# Changing a nanobody against a bacterial RelE/ParE family toxin

How can a binder cover a surface where charged and oily side chains lie side by side? Charged groups give up water when buried and generally need polar partners in return, while hydrophobic groups need a close fit. The target here, a bacterial type II toxin-antitoxin system RelE/ParE family toxin, presents both kinds across a mostly helical site.

The target sequence is: MIRKIISYKENFVSFYRKQNEKIQEKIEYAFDLVRYEKQVPKKFFKYLENTNGIYEIRVITTFKSIRILCFFDKGQLVVLTNCFIKKTQKTPKKEIKLAEKLKKEYLTEKYGGK

The starting nanobody (VHH) is: EVQLVESGGGVVQPGRSLRLSCAASGFTFSMRALHWVRQAPGKGLEWIGNITPGGSLDYNPSLKSLVTISRDDSTNTLYLQMNSLRAEDTAIYYCARIGVFLNYFAYWGKGTLVTVSS

Folding the sequences together gives this model.
């Protein structure tokens, strides 16, 4: 295992539990690629340009295009934030802003506050 | 619902080879990475290695020369080939899978005992 995946708060978990089994399987497949592959194909895992370290796990299904936003913490730890169903070519700025806010909250909780 | 069942253990003489099997059900086998782990008597868990859906392999460096992991997606079966067995290879051998939200093994078989004895 090259990377570990955790979920920050309930954003991803709540979304995941609402998906049917076929979509859940495809999410799990994408997570295993992120966990185990040295080079993850960009169709599954991509850095979002002009963001504060936000990456996107991409899940392609027959009916939905799912995006799961995340960032790296120390030790190749992938921290999941928010996720959404993609309706346009570009990731919505509001989703990126939310992911950056959640990243800041996470890092403050873990490393901030003496 | 997820089930992993190991088999192929038994008593074997030092220097011999043994192939273990793990039958999987309750999930789409071809889409998940799978692991072999062992526990010798009175010892902690020792990771052996994993195989990804794409067939990429990773091994514990101390065991790499002694073991080979393979998978058969048509029969939902994971294999561990062990060669040149030694007394220190006596252990319960498990196949395992990571849970969706967890970075530890959430699903384990009951294990299969391998005893290497003269």
């Amino acid at each position: 295992m090259i990377r570990k995946i955790i979920s920050y708060k309930e954003n991803f978990v709540s979304f995941y539990r609402k998906q049917n089994e076929k979509i859940q399987e495809k999410i799990e497949y994408a997570f295993d690629l992120v966990r185990y592959e040295k080079q993850v194909p960009k169709k599954f895992f991509k850095y979002l340009e002009n963001t504060n370290g936000i990456y996107e796990i991409r899940v392609i299904t027959t009916f939905k295009s799912i995006r799961i936003l995340c960032f790296f913490d120390k030790g190749q730890l992938v921290v999941l934030t928010n996720c959404f169903i993609k309706k346009t070519q570009k990731t919505p700025k509001k989703e990126i802003k939310l992911a950056e806010k959640l990243k800041k909250e996470y890092l403050t909780e873990k490393y901030g506050g003496k | 619902e997820v089930q992993l069942v190991e088999s192929g253990g038994g008593v074997v003489q030092p220097g011999r080879s043994l192939r273990l099997s793990c039958a999987a059900s309750g999930f789409t086998f071809s889409m998940r990475a799978l692991h072999w782990v062992r526990q010798a008597p009175g010892k902690g868990l020792e990771w052996i290695g994993n195989i990804t859906p794409g067939g990429s392999l990773d091994y514990n460096p101390s065991l790499k020369s002694l073991v080979t992991i393979s998978r058969d997606d048509s029969t939902n079966t994971l294999y561990l080939q062990m060669n040149s067995l030694r007394a220190e290879d006596t252990a319960i051998y498990y196949c395992a899978r990571i849970g969706v939200f967890l970075n530890y093994f959430a699903y384990w078989g009951k294990g299969t005992l391998v005893t290497v004895s003269s």

All structures and outcomes here are computed predictions, with no affinity measurements behind them. Residues are numbered sequentially along each chain rather than by an antibody scheme.

In the starting model, the binder's CDR1 and CDR2 loops lie along the target's helical stretch from E25 to Y36, while CDR3 also reaches residues nearer the target's N-terminus. Each mutant is made from the best design so far and compared with it.

Mutant 1. N103L, in CDR3, ranks worse than the starting design. The binder's asparagine rests against target K4 and I5 and forms a hydrogen bond to the backbone of I5, in a strand. Leucine is similar in size, but its side chain cannot form hydrogen bonds, which may explain the decline. The mutant cannot be placed confidently on the target, so this is an inference from the original contacts. N103 stays.

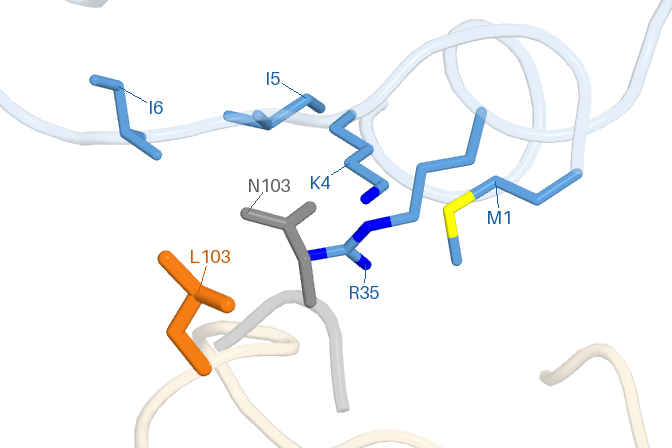
N103L is laid onto the earlier design's pose near target K4, I5 and I6, with the old side chain gray, the new one orange and target residues blue. Only one of the repeated predictions is pictured each time, with dashes for its possible hydrogen bonds; the description keeps to bonds found in a majority of the models.

Mutant 2. F101S, also in CDR3, ranks worse. The phenylalanine nestles against target F12, V13 and Y16, a hydrophobic patch on a helix. No reliable arrangement emerges for the mutant, but a small, polar serine would probably leave much of that patch uncovered. The change is dropped.

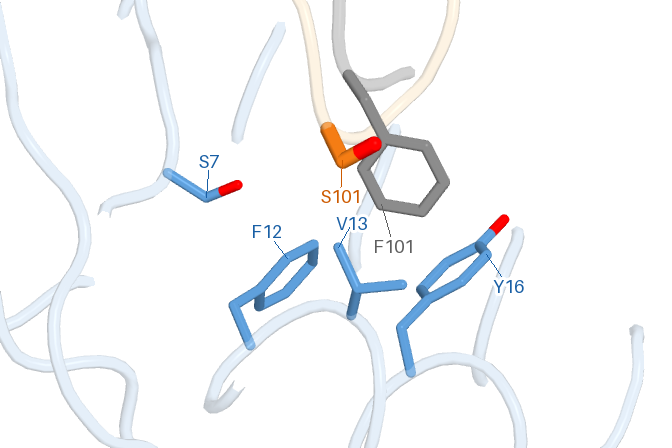
F101S is shown beside target S7, F12, V13 and Y16.

Mutant 3. With T52K in CDR2, the design ranks far worse. The compact threonine sits against target Y36, a ring that binder A33, H35 and N50 also touch. A long, charged lysine may be hard to accommodate in such close quarters, although the resulting complex is too uncertain to show a clash. T52 is kept.

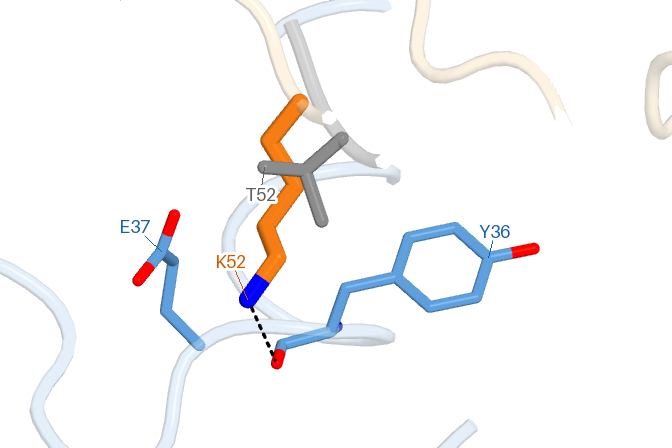
T52K is shown with target Y36 and E37.

Mutant 4. The CDR1 change R32L ranks far worse. The binder's arginine lies against target E28 and D32 and forms salt bridges with them, despite the nearby positive charge of target R35. Acids four residues apart share one face of a helix, where a single arginine can reach both. Leucine's contacts cannot be established, but it presumably leaves those acids without a countercharge from the binder. The starting design remains the best so far.

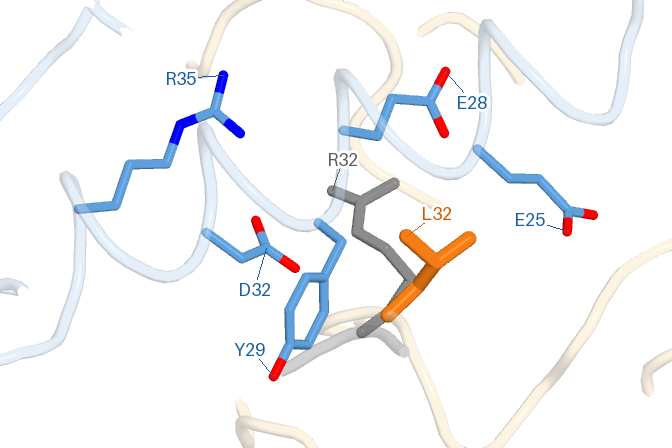
R32L is shown near target E28, D32 and R35.

Mutant 5. F101L ranks about the same as the best design so far. Where the CDR3 phenylalanine touches target F12, V13 and Y16, leucine touches S7 and F12. Elsewhere, binder G99 loses its backbone hydrogen bond to target R35, and binder N103 no longer rests against target I5. Set beside the serine result, this suggests that hydrophobic bulk matters more here than an aromatic ring. With no gain, F101 stays.

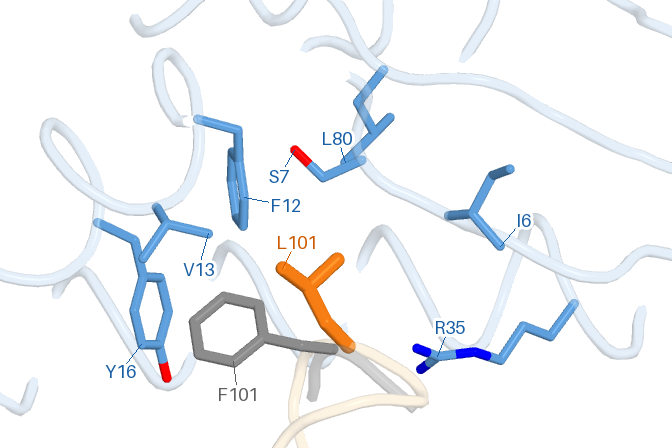
F101L is shown among target S7, F12, V13 and Y16.

Mutant 6. R32Y produces a mutant that ranks far worse. Tyrosine is large and can donate a hydrogen bond, but it cannot reproduce the salt bridges from this CDR1 position to target E28 and D32. Its placement is unresolved. Since leucine fares similarly, loss of the positive charge is a plausible common cause, and the change is discarded.

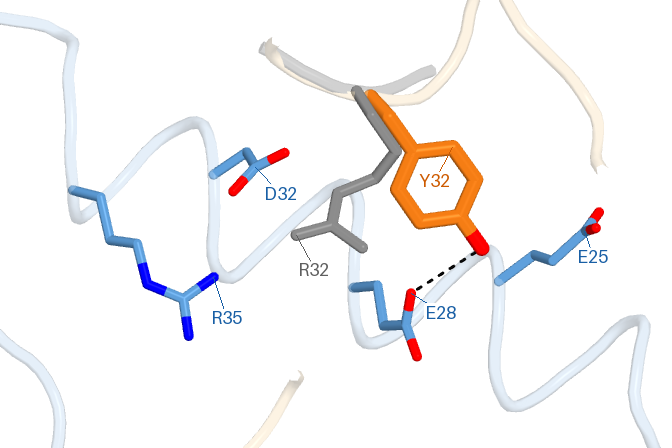
R32Y is shown with target E25, E28, D32 and R35.

Mutant 7. R32K ranks worse. Lysine preserves the charge that faces target E28 and D32, and the setback is smaller than with leucine or tyrosine, though there is again no dependable model of the complex. Charge therefore seems to be only part of the requirement. Arginine's broad guanidinium group may span the acids in a way that lysine's single amino group cannot. R32 is retained.

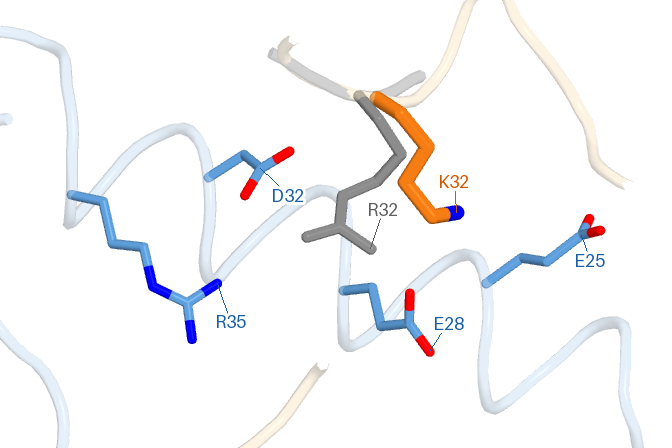
R32K is shown beside target E25, E28, D32 and R35.

Mutant 8. At the base of CDR3, R97Q ranks worse. This arginine only grazes target E28, and the mutant's position on the target is uncertain, so direct contacts do not explain the result. R97 might support the loop's shape or offer a longer-range attraction to the target's acids. It stays in place.

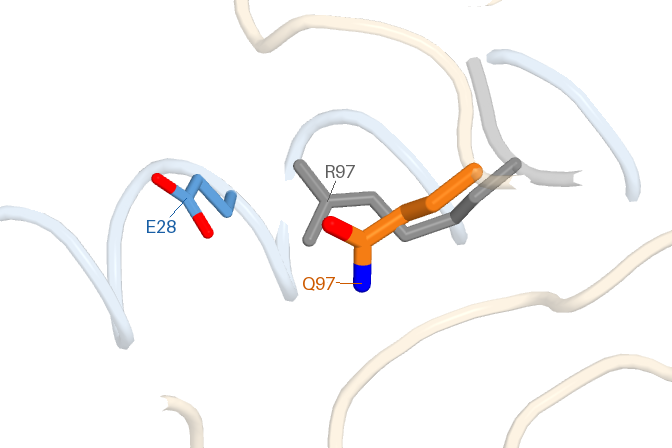
R97Q is shown with target E28.

Mutant 9. The design ranks worse with A33S in CDR1. Alanine fits against target Y36, while its backbone forms a hydrogen bond to target D32. Serine could in principle keep that bond, but its hydroxyl adds bulk and polarity where neither may be welcome. Without a trustworthy structure for the mutant, that reading is tentative. A33 is kept.

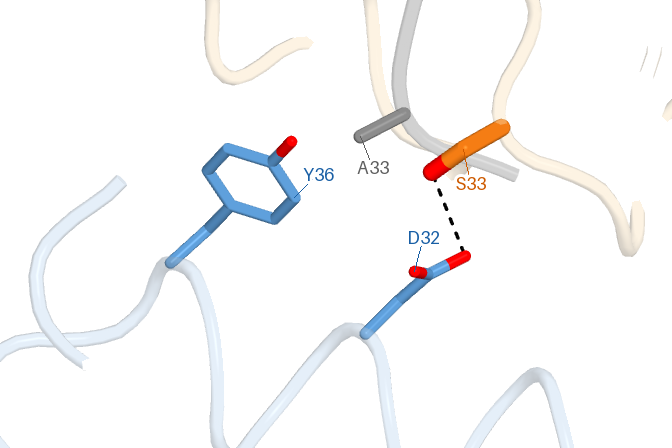
A33S is shown next to target D32 and Y36.

Mutant 10. G99Y, in CDR3, ranks far worse. The glycine's backbone forms a hydrogen bond to target R35, while tyrosine's contacts are unknown because the complex is poorly defined. That bond alone is an unlikely explanation, since F101L loses it and holds its rank. Glycine can adopt backbone angles that are unfavorable for other residues, so a bulky replacement may distort the loop. G99 stays.

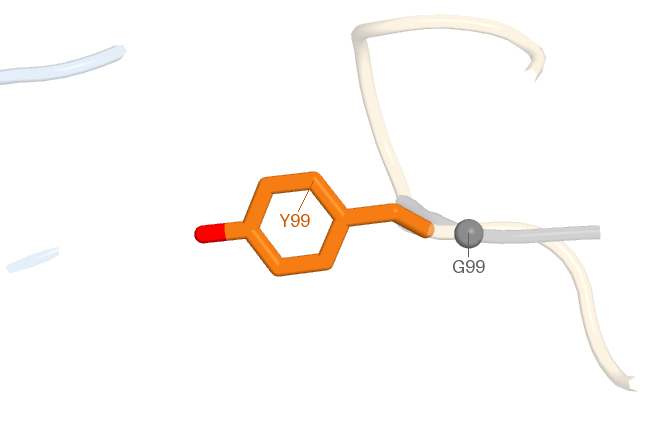
G99Y is shown with no target residue close enough to be drawn.

Mutant 11. F101N ranks far worse. It puts a polar amide in place of the CDR3 ring that covers target F12, V13 and Y16, and no convincing fit to the target results. Both polar replacements thus lose ground while leucine holds level, supporting a need for hydrophobic character. The contacts do not tell us why asparagine costs more than serine. The starting design is still the best so far.

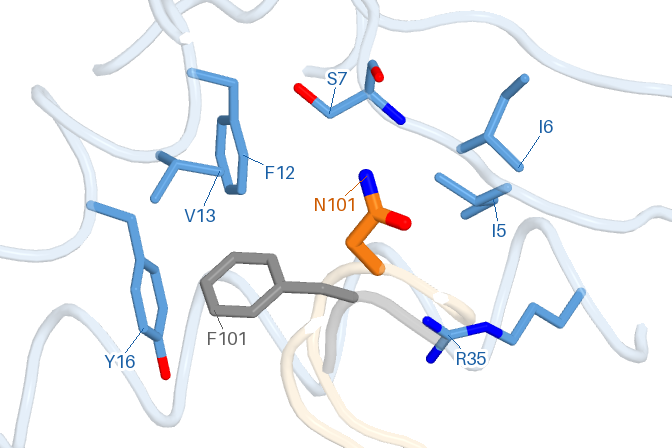
F101N is shown near target S7, F12, V13 and Y16.

Mutant 12. With M31Y in CDR1, the design ranks better. Methionine lies against target K26 and Y29, whereas tyrosine lies against E25 and Y29. Binder T28 also gains a backbone hydrogen bond to target E25, although binder G99 loses its bond to target R35 and binder N103 its close fit against target I5. A rigid ring with a polar tip may suit this mix of aromatic and charged neighbors better than a flexible methionine. M31Y is carried forward.

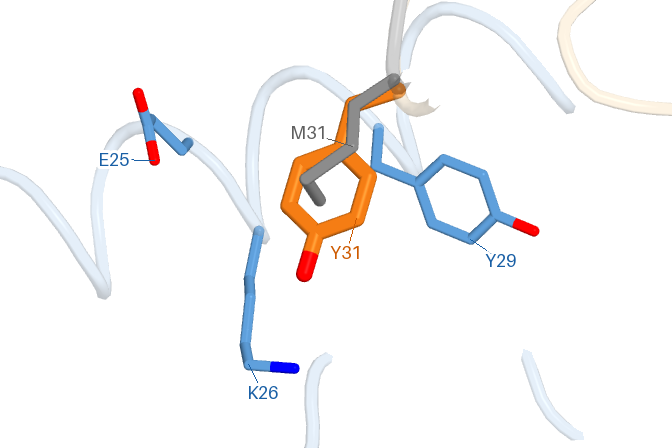
M31Y is shown with target E25, K26 and Y29.

Mutant 13. S56N, in CDR2, ranks about level with the M31Y design. Serine forms a hydrogen bond to target E37, in a loop just past the helix, and asparagine does the same. The backbone bond from binder G99 to target R35 returns without evident benefit. Either small polar side chain appears able to partner the glutamate, and S56 is kept.

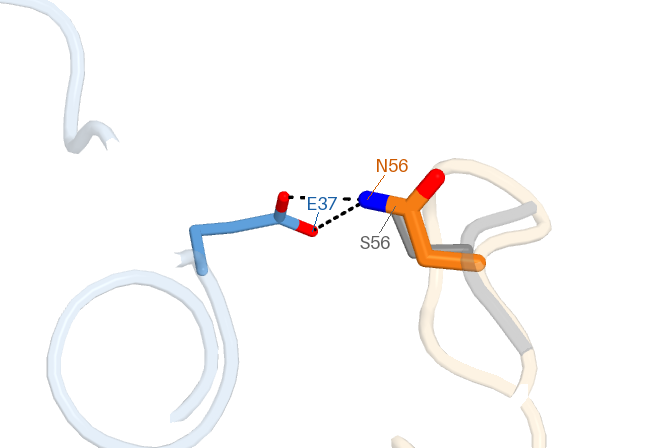
S56N is shown beside target E37.

Mutant 14. The CDR2 change G54L ranks far better. Glycine scarcely reaches target E37, but leucine settles against target L33, E37 and P41. Other binder residues gain as well: Y31 forms a hydrogen bond to target K26, T52 meets target E37, and P53 meets target L33. The likely benefit is that leucine covers nonpolar surface that glycine leaves open and helps the neighboring residues seat more closely. The best design so far now carries M31Y and G54L.

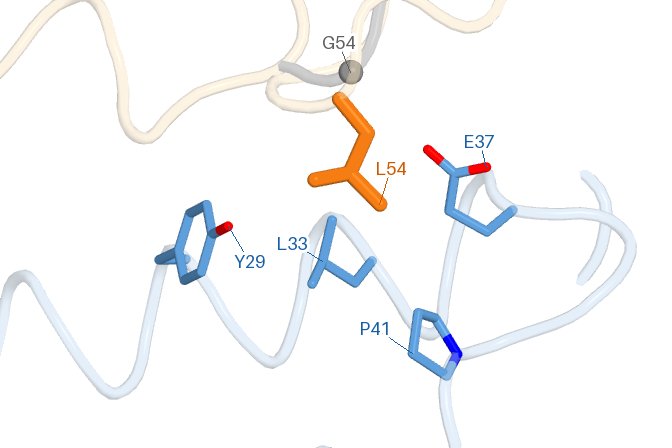
G54L is shown among target Y29, L33, E37 and P41.

Mutant 15. I98V, in CDR3, leaves the ranking essentially unchanged. Isoleucine touches target M1, while valine, one carbon smaller, touches target R35 instead. The exchange appears to be even, suggesting some latitude between these branched hydrophobic side chains. I98 stays.

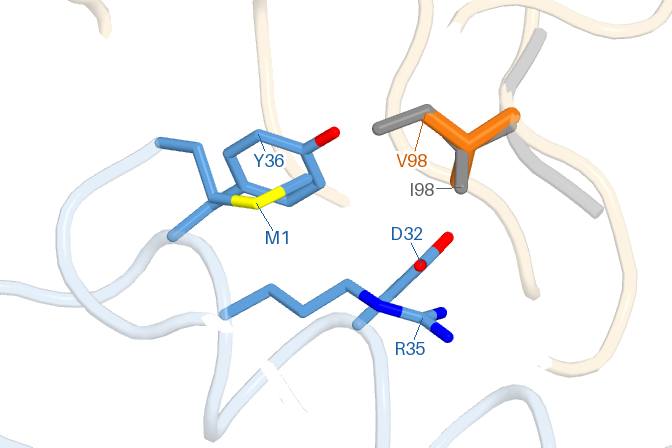
I98V is shown with target M1, D32, R35 and Y36.

Mutant 16. A33H ranks far worse. In the best design so far, this CDR1 alanine is tucked against target D32 and Y36 and keeps its backbone hydrogen bond to D32. The histidine mutant cannot be positioned with confidence. Together with the milder setback from serine, the result suggests a tight space that tolerates added bulk or polarity poorly. The change is dropped.

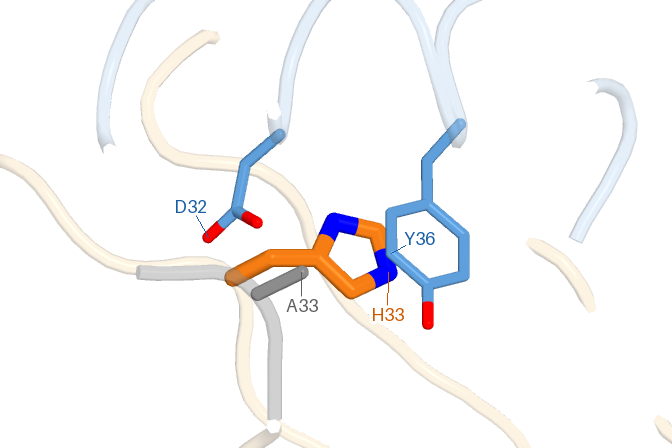
A33H is shown next to target D32 and Y36.

The best design overall is mutant 14, which combines M31Y and G54L. It ranks far better than the start, and its interface is predicted with confidence.

Its sequence is: EVQLVESGGGVVQPGRSLRLSCAASGFTFSYRALHWVRQAPGKGLEWIGNITPLGSLDYNPSLKSLVTISRDDSTNTLYLQMNSLRAEDTAIYYCARIGVFLNYFAYWGKGTLVTVSS

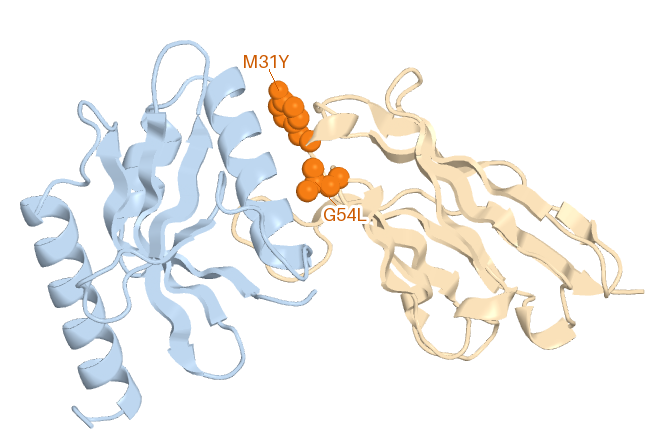
The whole final complex is shown with the target pale blue, the binder pale orange and the side chains changed by M31Y and G54L as orange spheres.

What does this target want from a binder? At the acidic face of its helix, the predictions favor arginine at binder position 32, paired with target E28 and D32. Beside it they favor a small alanine at binder position 33, and threonine over lysine at 52, both against target Y36. In CDR3 they favor a hydrophobic F or L at 101 near target F12, and asparagine over leucine at 103, where it can bond to the backbone of target I5.

The predicted gains come from covering more of that helix and the adjoining loop: binder Y31 against target E25, K26 and Y29, and especially binder L54 against target L33, E37 and P41. Binder position 56 accepts S or N, and 98 accepts I or V. Binder T28, H35, P53 and V100 also make contacts in the final model, but their preferences are untested.

The predictions argue against removing the binder's charge at 32 or even substituting lysine, putting polar side chains at 101, and enlarging A33 or G99. They also favor keeping R97 over glutamine, a reminder that a residue with little direct contact is not necessarily free to change.